The target, a DUF465 domain-containing protein from Pseudomonas, posed a problem of mixed chemistry. Its largely helical site set small alanines and nonpolar leucines among lysine, glutamate and arginine side chains, so a binder had to cover hydrophobic surface while accommodating charges that are costly to remove from water.

Target sequence: MPVKHDLLADLKLNKEELAQHRSKDPRLHQLLDQYDNVDKEVLAAESALAADGPLRTLKERRLKVKKQIVERLRGL

Starting nanobody sequence: QVQLVESGGGLVQPGGSLRLSCAASGFFILYVALNWYRQVPGQGLEWVTSIYLSGDIFYADSVKGRFTVSRDNPKSTVSLQMNSLKPEDTGVYYCMAIFADGKLELHWGQGTQVTVSS

Folding the sequences together gives this model.
């Protein structure tokens, strides 16, 4: 069963708060789009019967994008 | 209605080459990943390679250095170049595309036979 990360819970934001941040910050908007895209690729890799290497690589990329989102929300 | 069609299979001698193609109709620009699998006689389905929309490419260890996957977006095709073929590569090769638009949808082709034999 694919495991989906709950980005909102990790950020401690609700949907409305995130949407407000997204509308006011074009860079955050870009980072959230990047997160969504790599999250889709992780889900696809989990479904593909692939070796663990591809899944690990994609999960690491997703984590890096999430770290950038956290840093951006801290006002950096 | 979504369809994937593989082509390019055939009979080849050991050490030879074949190029498989997977053509998609209906939704090619929306898939997240396209995968090649093979069904080897007497064995289960084996993953061969994946190419992601991001450009990432992954290969099974058994085919690294011999097989190359590539994508031709204008032609809505993905190709698998198979070099230095071995009898162990014999099998039915399937492409499978994954959509991820709110949910995962998996679409399989019908398969194309590859036979490596002297």
């Amino acid at each position: 069963m694919p495991v989906k990360h709950d980005l909102l819970a990790d950020l401690k934001l609700n949907k409305e708060e995130l949407a407000q941040h997204r509308s006011k910050d074009p860079r955050l908007h870009q980072l959230l789009d990047q997160y969504d895209n790599v999250d889709k690729e992780v889900l696809a890799a989990e479904s593909a019967l692939a070796a663990d290497g591809p899944l690990r690589t994609l999960k690491e990329r997703r984590l890096k994008v999430k770290k950038q989102i956290v840093e951006r929300l801290r006002g950096l | 209605q979504v369809q994937l069609v593989e082509s390019g299979g055939g009979l080849v001698q050991p050490g030879g080459s074949l190029r498989l193609s997977c053509a998609a109709s209906g939704f090619f620009i929306l898939y997240v990943a396209l995968n090649w699998y093979r069904q080897v006689p007497g064995q289960g389905l084996e993953w061969v390679t994946s190419i992601y929309l991001s450009g990432d490419i992954f290969y099974a260890d058994s085919v690294k250095g011999r097989f190359t996957v590539s994508r031709d977006n204008p032609k809505s095709t993905v190709s698998l170049q198979m070099n230095s073929l071995k009898p162990e590569d014999t099998g039915v090769y399937y492409c499978m595309a994954i959509f991820a638009d709110g949910k995962l949808e998996l679409h399989w082709g019908q398969g194309t036979q590859v036979t490596v034999s002297s």

Residues are numbered sequentially along each chain, not by an antibody scheme. All structures and outcomes here were predicted by a structural model, and none was verified by measurement. Each mutant was built on the incumbent, the best design up to that point.

## Mutant 1

Y52S+L104M+L106N changed the binder's CDR2 and CDR3. Tyr52 had rested against the target's Glu41, Ala45 and Leu58, Leu104 had met Leu43, and Leu106 had grazed Ser47. There was reason to expect much weaker binding from these edits. The mutant could not be placed reliably on the target. Losing the broad tyrosine ring was a plausible cause, though it was not tested alone.

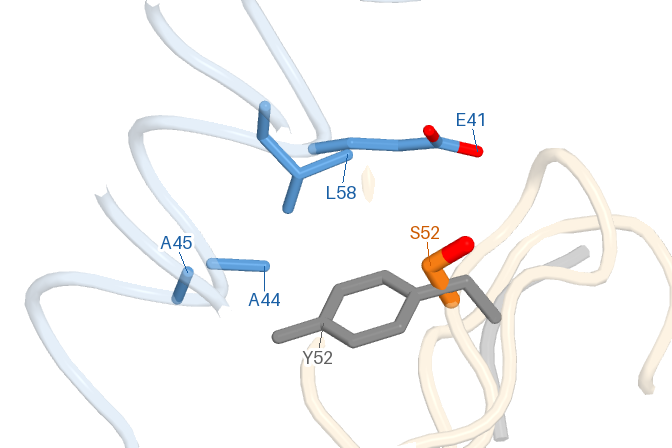
Y52S laid onto the earlier pose near target Glu41, Ala45 and Leu58, with the old side chain gray, the new one orange and target residues blue. Throughout, dashed lines are the polar contacts of just the one model drawn; some don't hold up in repeat predictions, and the text doesn't count them.

## Mutant 2

N35T+L106D replaced binder residues that had only brushed the target's Ala48 and Ser47, respectively. Predicted affinity decreased sharply. No dependable complex emerged, and such faint original contacts did not explain so large a loss.

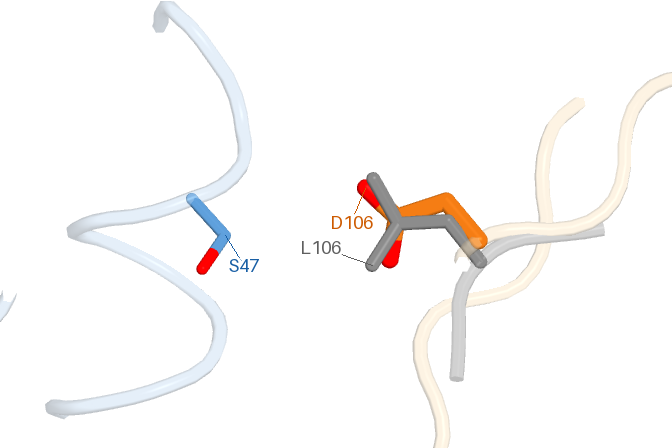
L106D laid onto the earlier pose beside target Ser47.

## Mutant 3

Y52F+S54K removed the hydroxyl from binder Tyr52, which lay on the target's Glu41, Ala45 and Leu58, and replaced Ser54, which had made two hydrogen bonds to Glu41, one involving backbone. With these edits, binding was likely to be poorer. The new arrangement was uncertain, but keeping a ring and offering the glutamate a positive charge apparently did not make up for two lost hydroxyls.

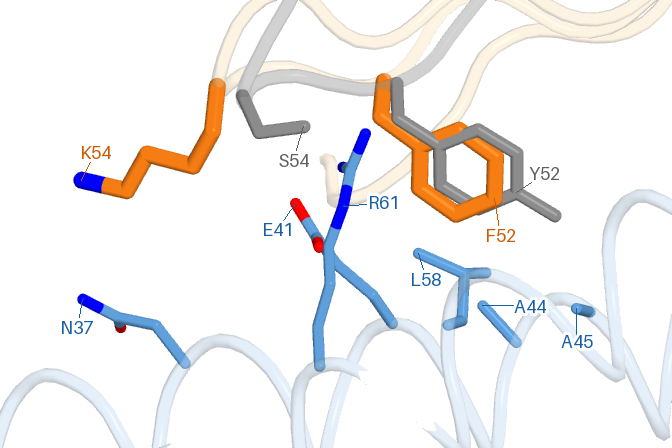
Y52F+S54K with target Glu41, Ala45, Leu58 and Arg61.

## Mutant 4

Y52M+F58I exchanged two CDR2 aromatics: Tyr52, over the target's Glu41, Ala45 and Leu58, and Phe58, over Pro54 and Thr57. Were these edits made, binding would probably be severely compromised. No convincing pose was found. Both replacements were hydrophobic, suggesting that this surface needed ring shape as well as nonpolar character.

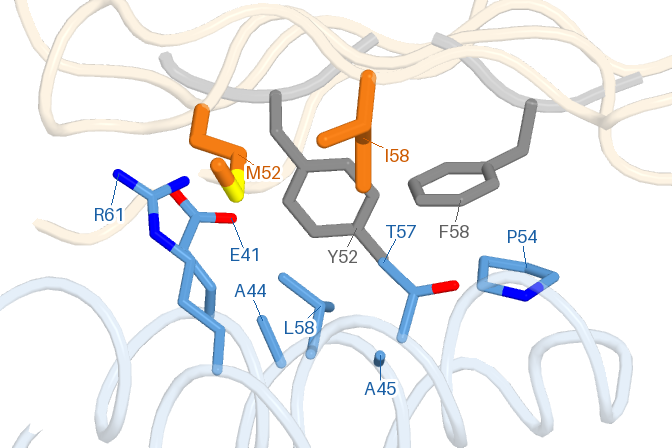
Y52M+F58I with target Glu41, Ala45, Pro54, Thr57 and Leu58.

## Mutant 5

N35S+L53F+I98L altered the binder's light contacts with target Ala48 and Glu41, along with Ile98, which had sat on target Ala44. Owing to these edits, the modelled complex weakened. Its geometry was unresolved, so no particular contact could be blamed.

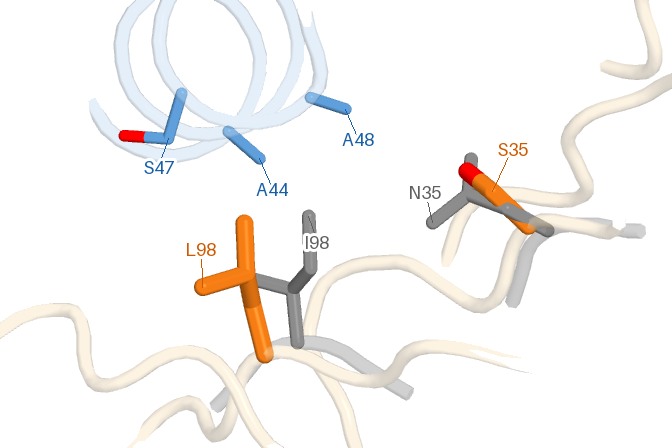
I98L and N35S with target Ala44, Ser47 and Ala48.

## Mutant 6

V32I+N35R enlarged two CDR1 residues: Val32, which had leaned on the target's Lys40 and Glu41, and Asn35, at the edge of Ala48. Judged against the incumbent, still the starting design, the predicted hold was looser. No trustworthy pose resulted. A long, charged arginine may have fitted poorly beside the alanine, though the isoleucine could also have contributed.

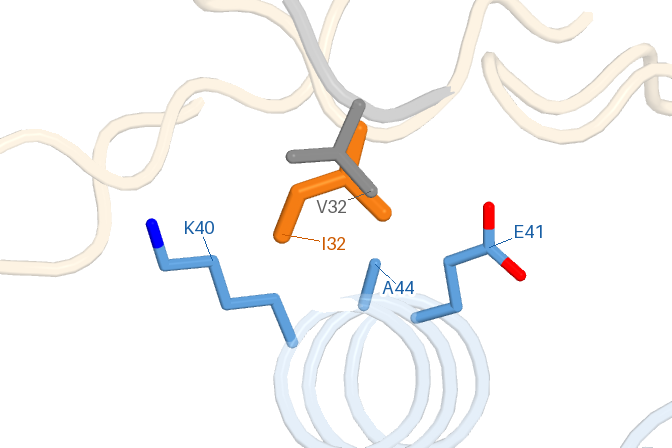
V32I laid onto the earlier pose near target Lys40, Glu41 and Ala44.

## Mutant 7

D56L+A100V replaced binder Asp56, which had formed a salt bridge with target Arg61, and Ala100, which had touched target Lys40. There was reason to expect stronger binding, and this mutant became the incumbent. Leu56 now lay against Arg61, and Val100 against Lys40. Both target residues offer long hydrocarbon stems, and covering these may have been worth more than a salt bridge competing with water. Neither edit could be credited separately.

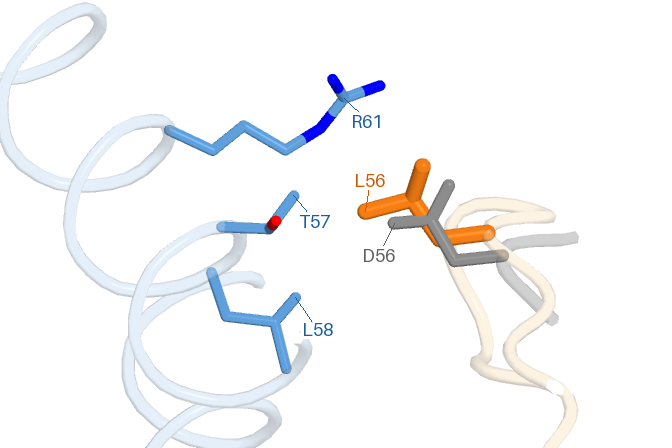
D56L with target Thr57, Leu58 and Arg61.

## Mutant 8

V100L+L104G changed CDR3, where Val100 had met the target's Lys40 and Leu104 had covered Leu43 and Ser47. Computed affinity decreased greatly. Leu100 still reached Lys40, but Gly104 lost Leu43 and only skimmed Ser47. Elsewhere, binder Val32 gained target Ala44, while binder Trp47 lost target Leu49. Uncovering Leu43 and loosening the loop with glycine seemed the likeliest explanation.

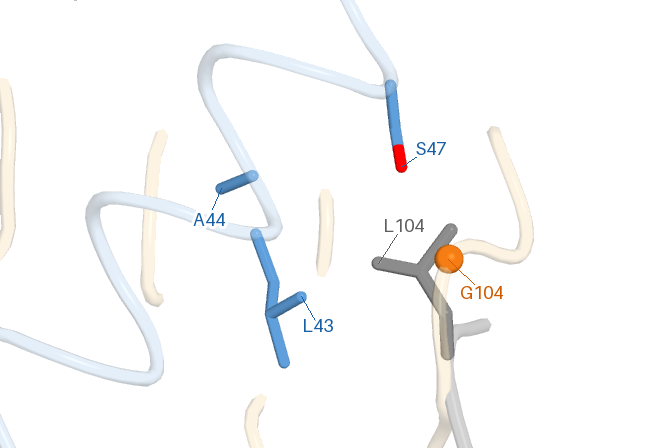
L104G with target Leu43, Ala44 and Ser47.

## Mutant 9

S54N+L56H replaced the binder's serine bonded to target Glu41 and its leucine against target Arg61. With this pair, binding was likely to be far poorer. The model settled on no clear pose. Asparagine may have missed the short serine's hydrogen-bond geometry, and histidine may have suited the arginine less well.

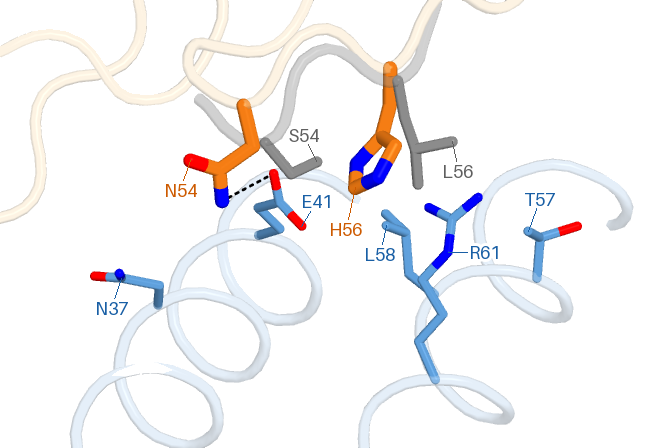
S54N+L56H with target Glu41, Thr57, Leu58 and Arg61.

## Mutant 10

L56Y+L104V exchanged two binder leucines, the first against target Arg61 and the second against Leu43 and Ser47. Were these edits made, binding would probably be about unchanged, so the incumbent stayed. Tyr56 contacted the target's Thr57 and Leu58 instead of Arg61, and Val104 kept Leu43 alone. Both positions seemed to accept other side chains able to pack, although a gain could have masked a loss.

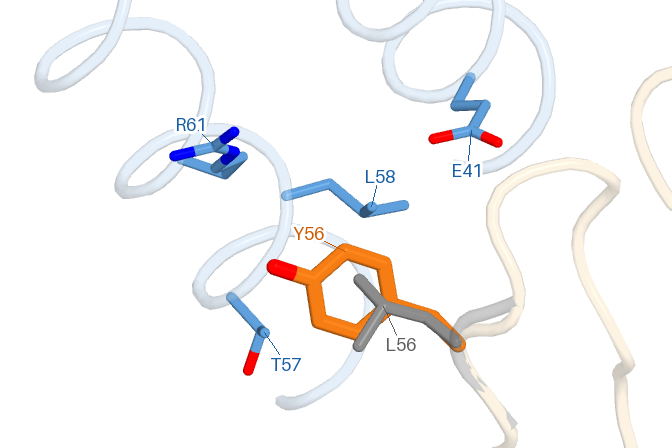
L56Y with target Thr57, Leu58 and Arg61.

## Mutant 11

A33V+Y52R+S54E altered binder Ala33, just within reach of target Ala44, and the tyrosine and serine that engaged target Glu41. Owing to these edits, the predicted complex weakened markedly. Its contacts could not be assigned. Loss of the ring and repulsion between the new glutamate and Glu41 were both plausible causes.

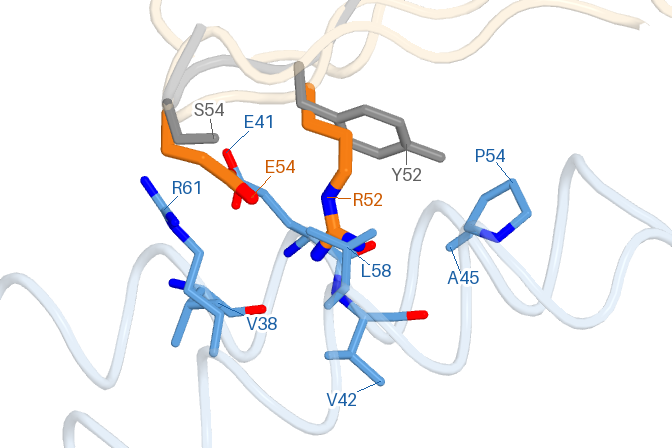
Y52R and S54E laid onto the earlier pose near target Glu41, Ala45, Leu58 and Arg61.

## Mutant 12

F28T+Y31P+L53Q replaced two CDR1 aromatics with no lasting target contact, plus Leu53, which in the incumbent had a backbone hydrogen bond to target Glu41. Judged against that design, the modelled hold was firmer, and all three edits were carried forward. Gln53 only grazed Glu41, Thr28 and Pro31 made no steady contact, and binder Val32 gained target Ala44. These contacts explained little, though proline might have helped shape CDR1.

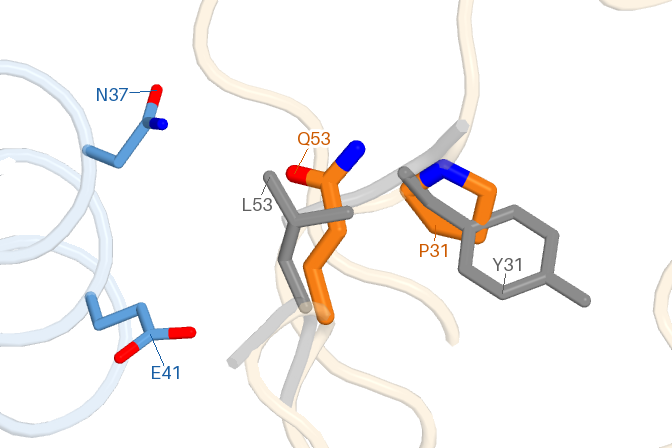
L53Q and Y31P with target Asn37 and Glu41.

## Mutant 13

F58V+G102I changed the binder's ring over target Pro54 and Thr57, and a CDR3 glycine without a steady partner. There was reason to expect weaker binding. Val58 kept only Pro54, and Ile102 found no partner. Binder Leu56 picked up target Thr57 and Leu58, apparently too little to offset the missing ring or any strain from replacing glycine.

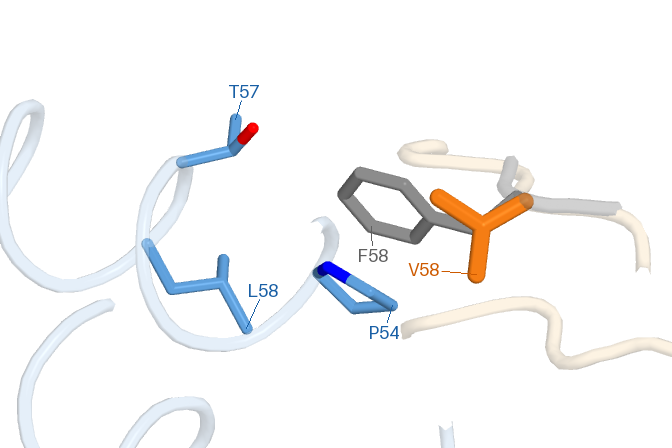
F58V with target Pro54, Thr57 and Leu58.

## Mutant 14

Y52H+Q53K replaced binder Tyr52, spanning the target's Glu41, Ala45 and Leu58, and Gln53, at the fringe of Glu41. Predicted affinity decreased steeply. No reliable placement emerged. The smaller, more polar histidine perhaps could not cover the same patch, and a lysine near the glutamate brought no evident rescue.

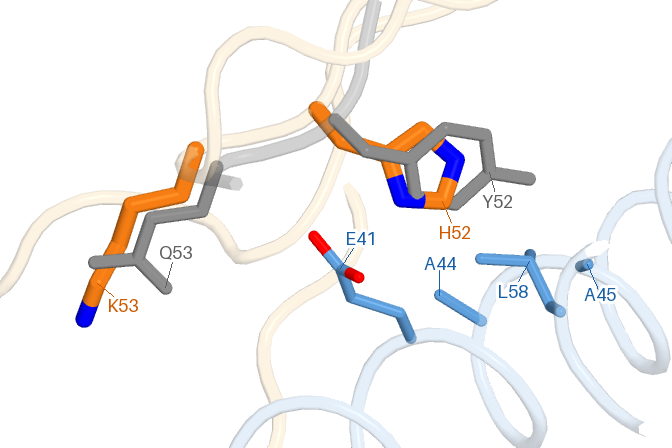
Y52H+Q53K with target Glu41, Ala44, Ala45 and Leu58.

## Mutant 15

Y52D+S54A+F58H changed three CDR2 side chains that together had engaged the target's Glu41, Ala45, Pro54, Thr57 and Leu58. With these edits, binding was likely to be much poorer. The pose was undetermined. Lost packing, a missing hydroxyl and a new negative charge near Glu41 could each have contributed.

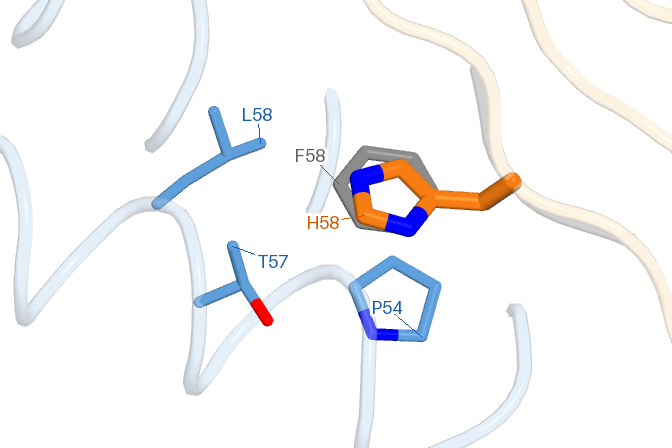
F58H laid onto the earlier pose near target Pro54, Thr57 and Leu58.

## Mutant 16

L104P+L106N replaced binder Leu104, against the target's Leu43 and Ser47, and Leu106, which had scarcely reached Ser47. Were these edits made, binding would probably be improved, and both were kept. Pro104 preserved both contacts, while Asn106 hydrogen-bonded to the backbone and side chain of Ser47. A matched polar partner and a stiffer loop may both have helped. L106N had also appeared in mutant 1, where the accompanying edits may have hidden any benefit.

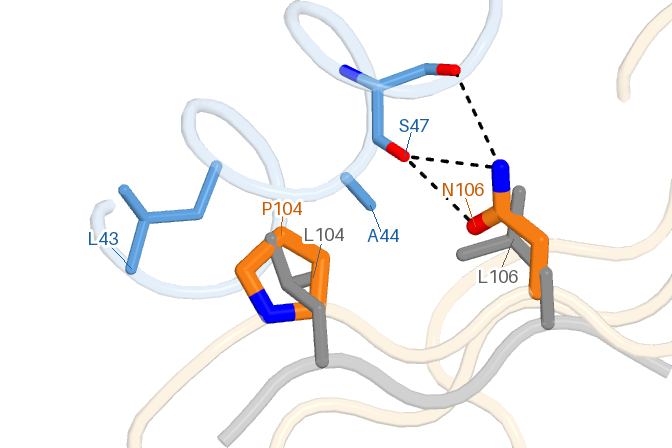
L104P+L106N with target Leu43, Ala44 and Ser47.

## The resulting design

Mutant 16 was the best overall, carrying F28T+Y31P+L53Q+D56L+A100V+L104P+L106N. It was predicted to bind far better than the starting design, with moderate confidence in the modelled interface.

Final sequence: QVQLVESGGGLVQPGGSLRLSCAASGFTILPVALNWYRQVPGQGLEWVTSIYQSGLIFYADSVKGRFTVSRDNPKSTVSLQMNSLKPEDTGVYYCMAIFVDGKPENHWGQGTQVTVSS

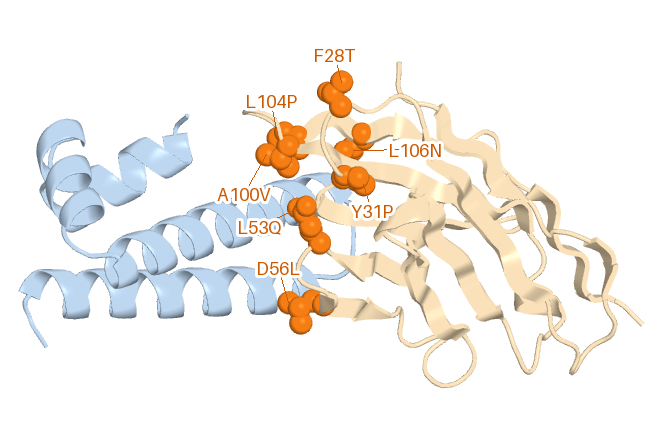
The final complex, with the target pale blue, the binder pale orange and side chains that differ from the start as orange spheres.

The predictions favored a CDR2 with tyrosine at 52 across the target's Glu41, Ala45 and Leu58, serine at 54 bonded to Glu41, and phenylalanine at 58 over Pro54 and Thr57. Around these, they favored nonpolar binder side chains at 56 and 100 against target Arg61 and Lys40, a proline or aliphatic residue at 104 covering Leu43, and asparagine at 106 pairing with Ser47. Binder Val32 and Ile98 covered target Ala44. Framework Tyr37, bonded to the backbone of target Ala48, and Trp47, on target Ala50, Ala51 and Pro54, were never varied.

The predictions disfavored every mutant that replaced binder Asn35, Tyr52, Ser54 or Phe58, as well as the one with glycine at 104, and no mutant that introduced a charged residue improved. Because edits always came in groups, these preferences remained inferences about individual positions. Overall, they favored keeping the CDR2 rings and serine, and meeting the target's long basic side chains with nonpolar packing.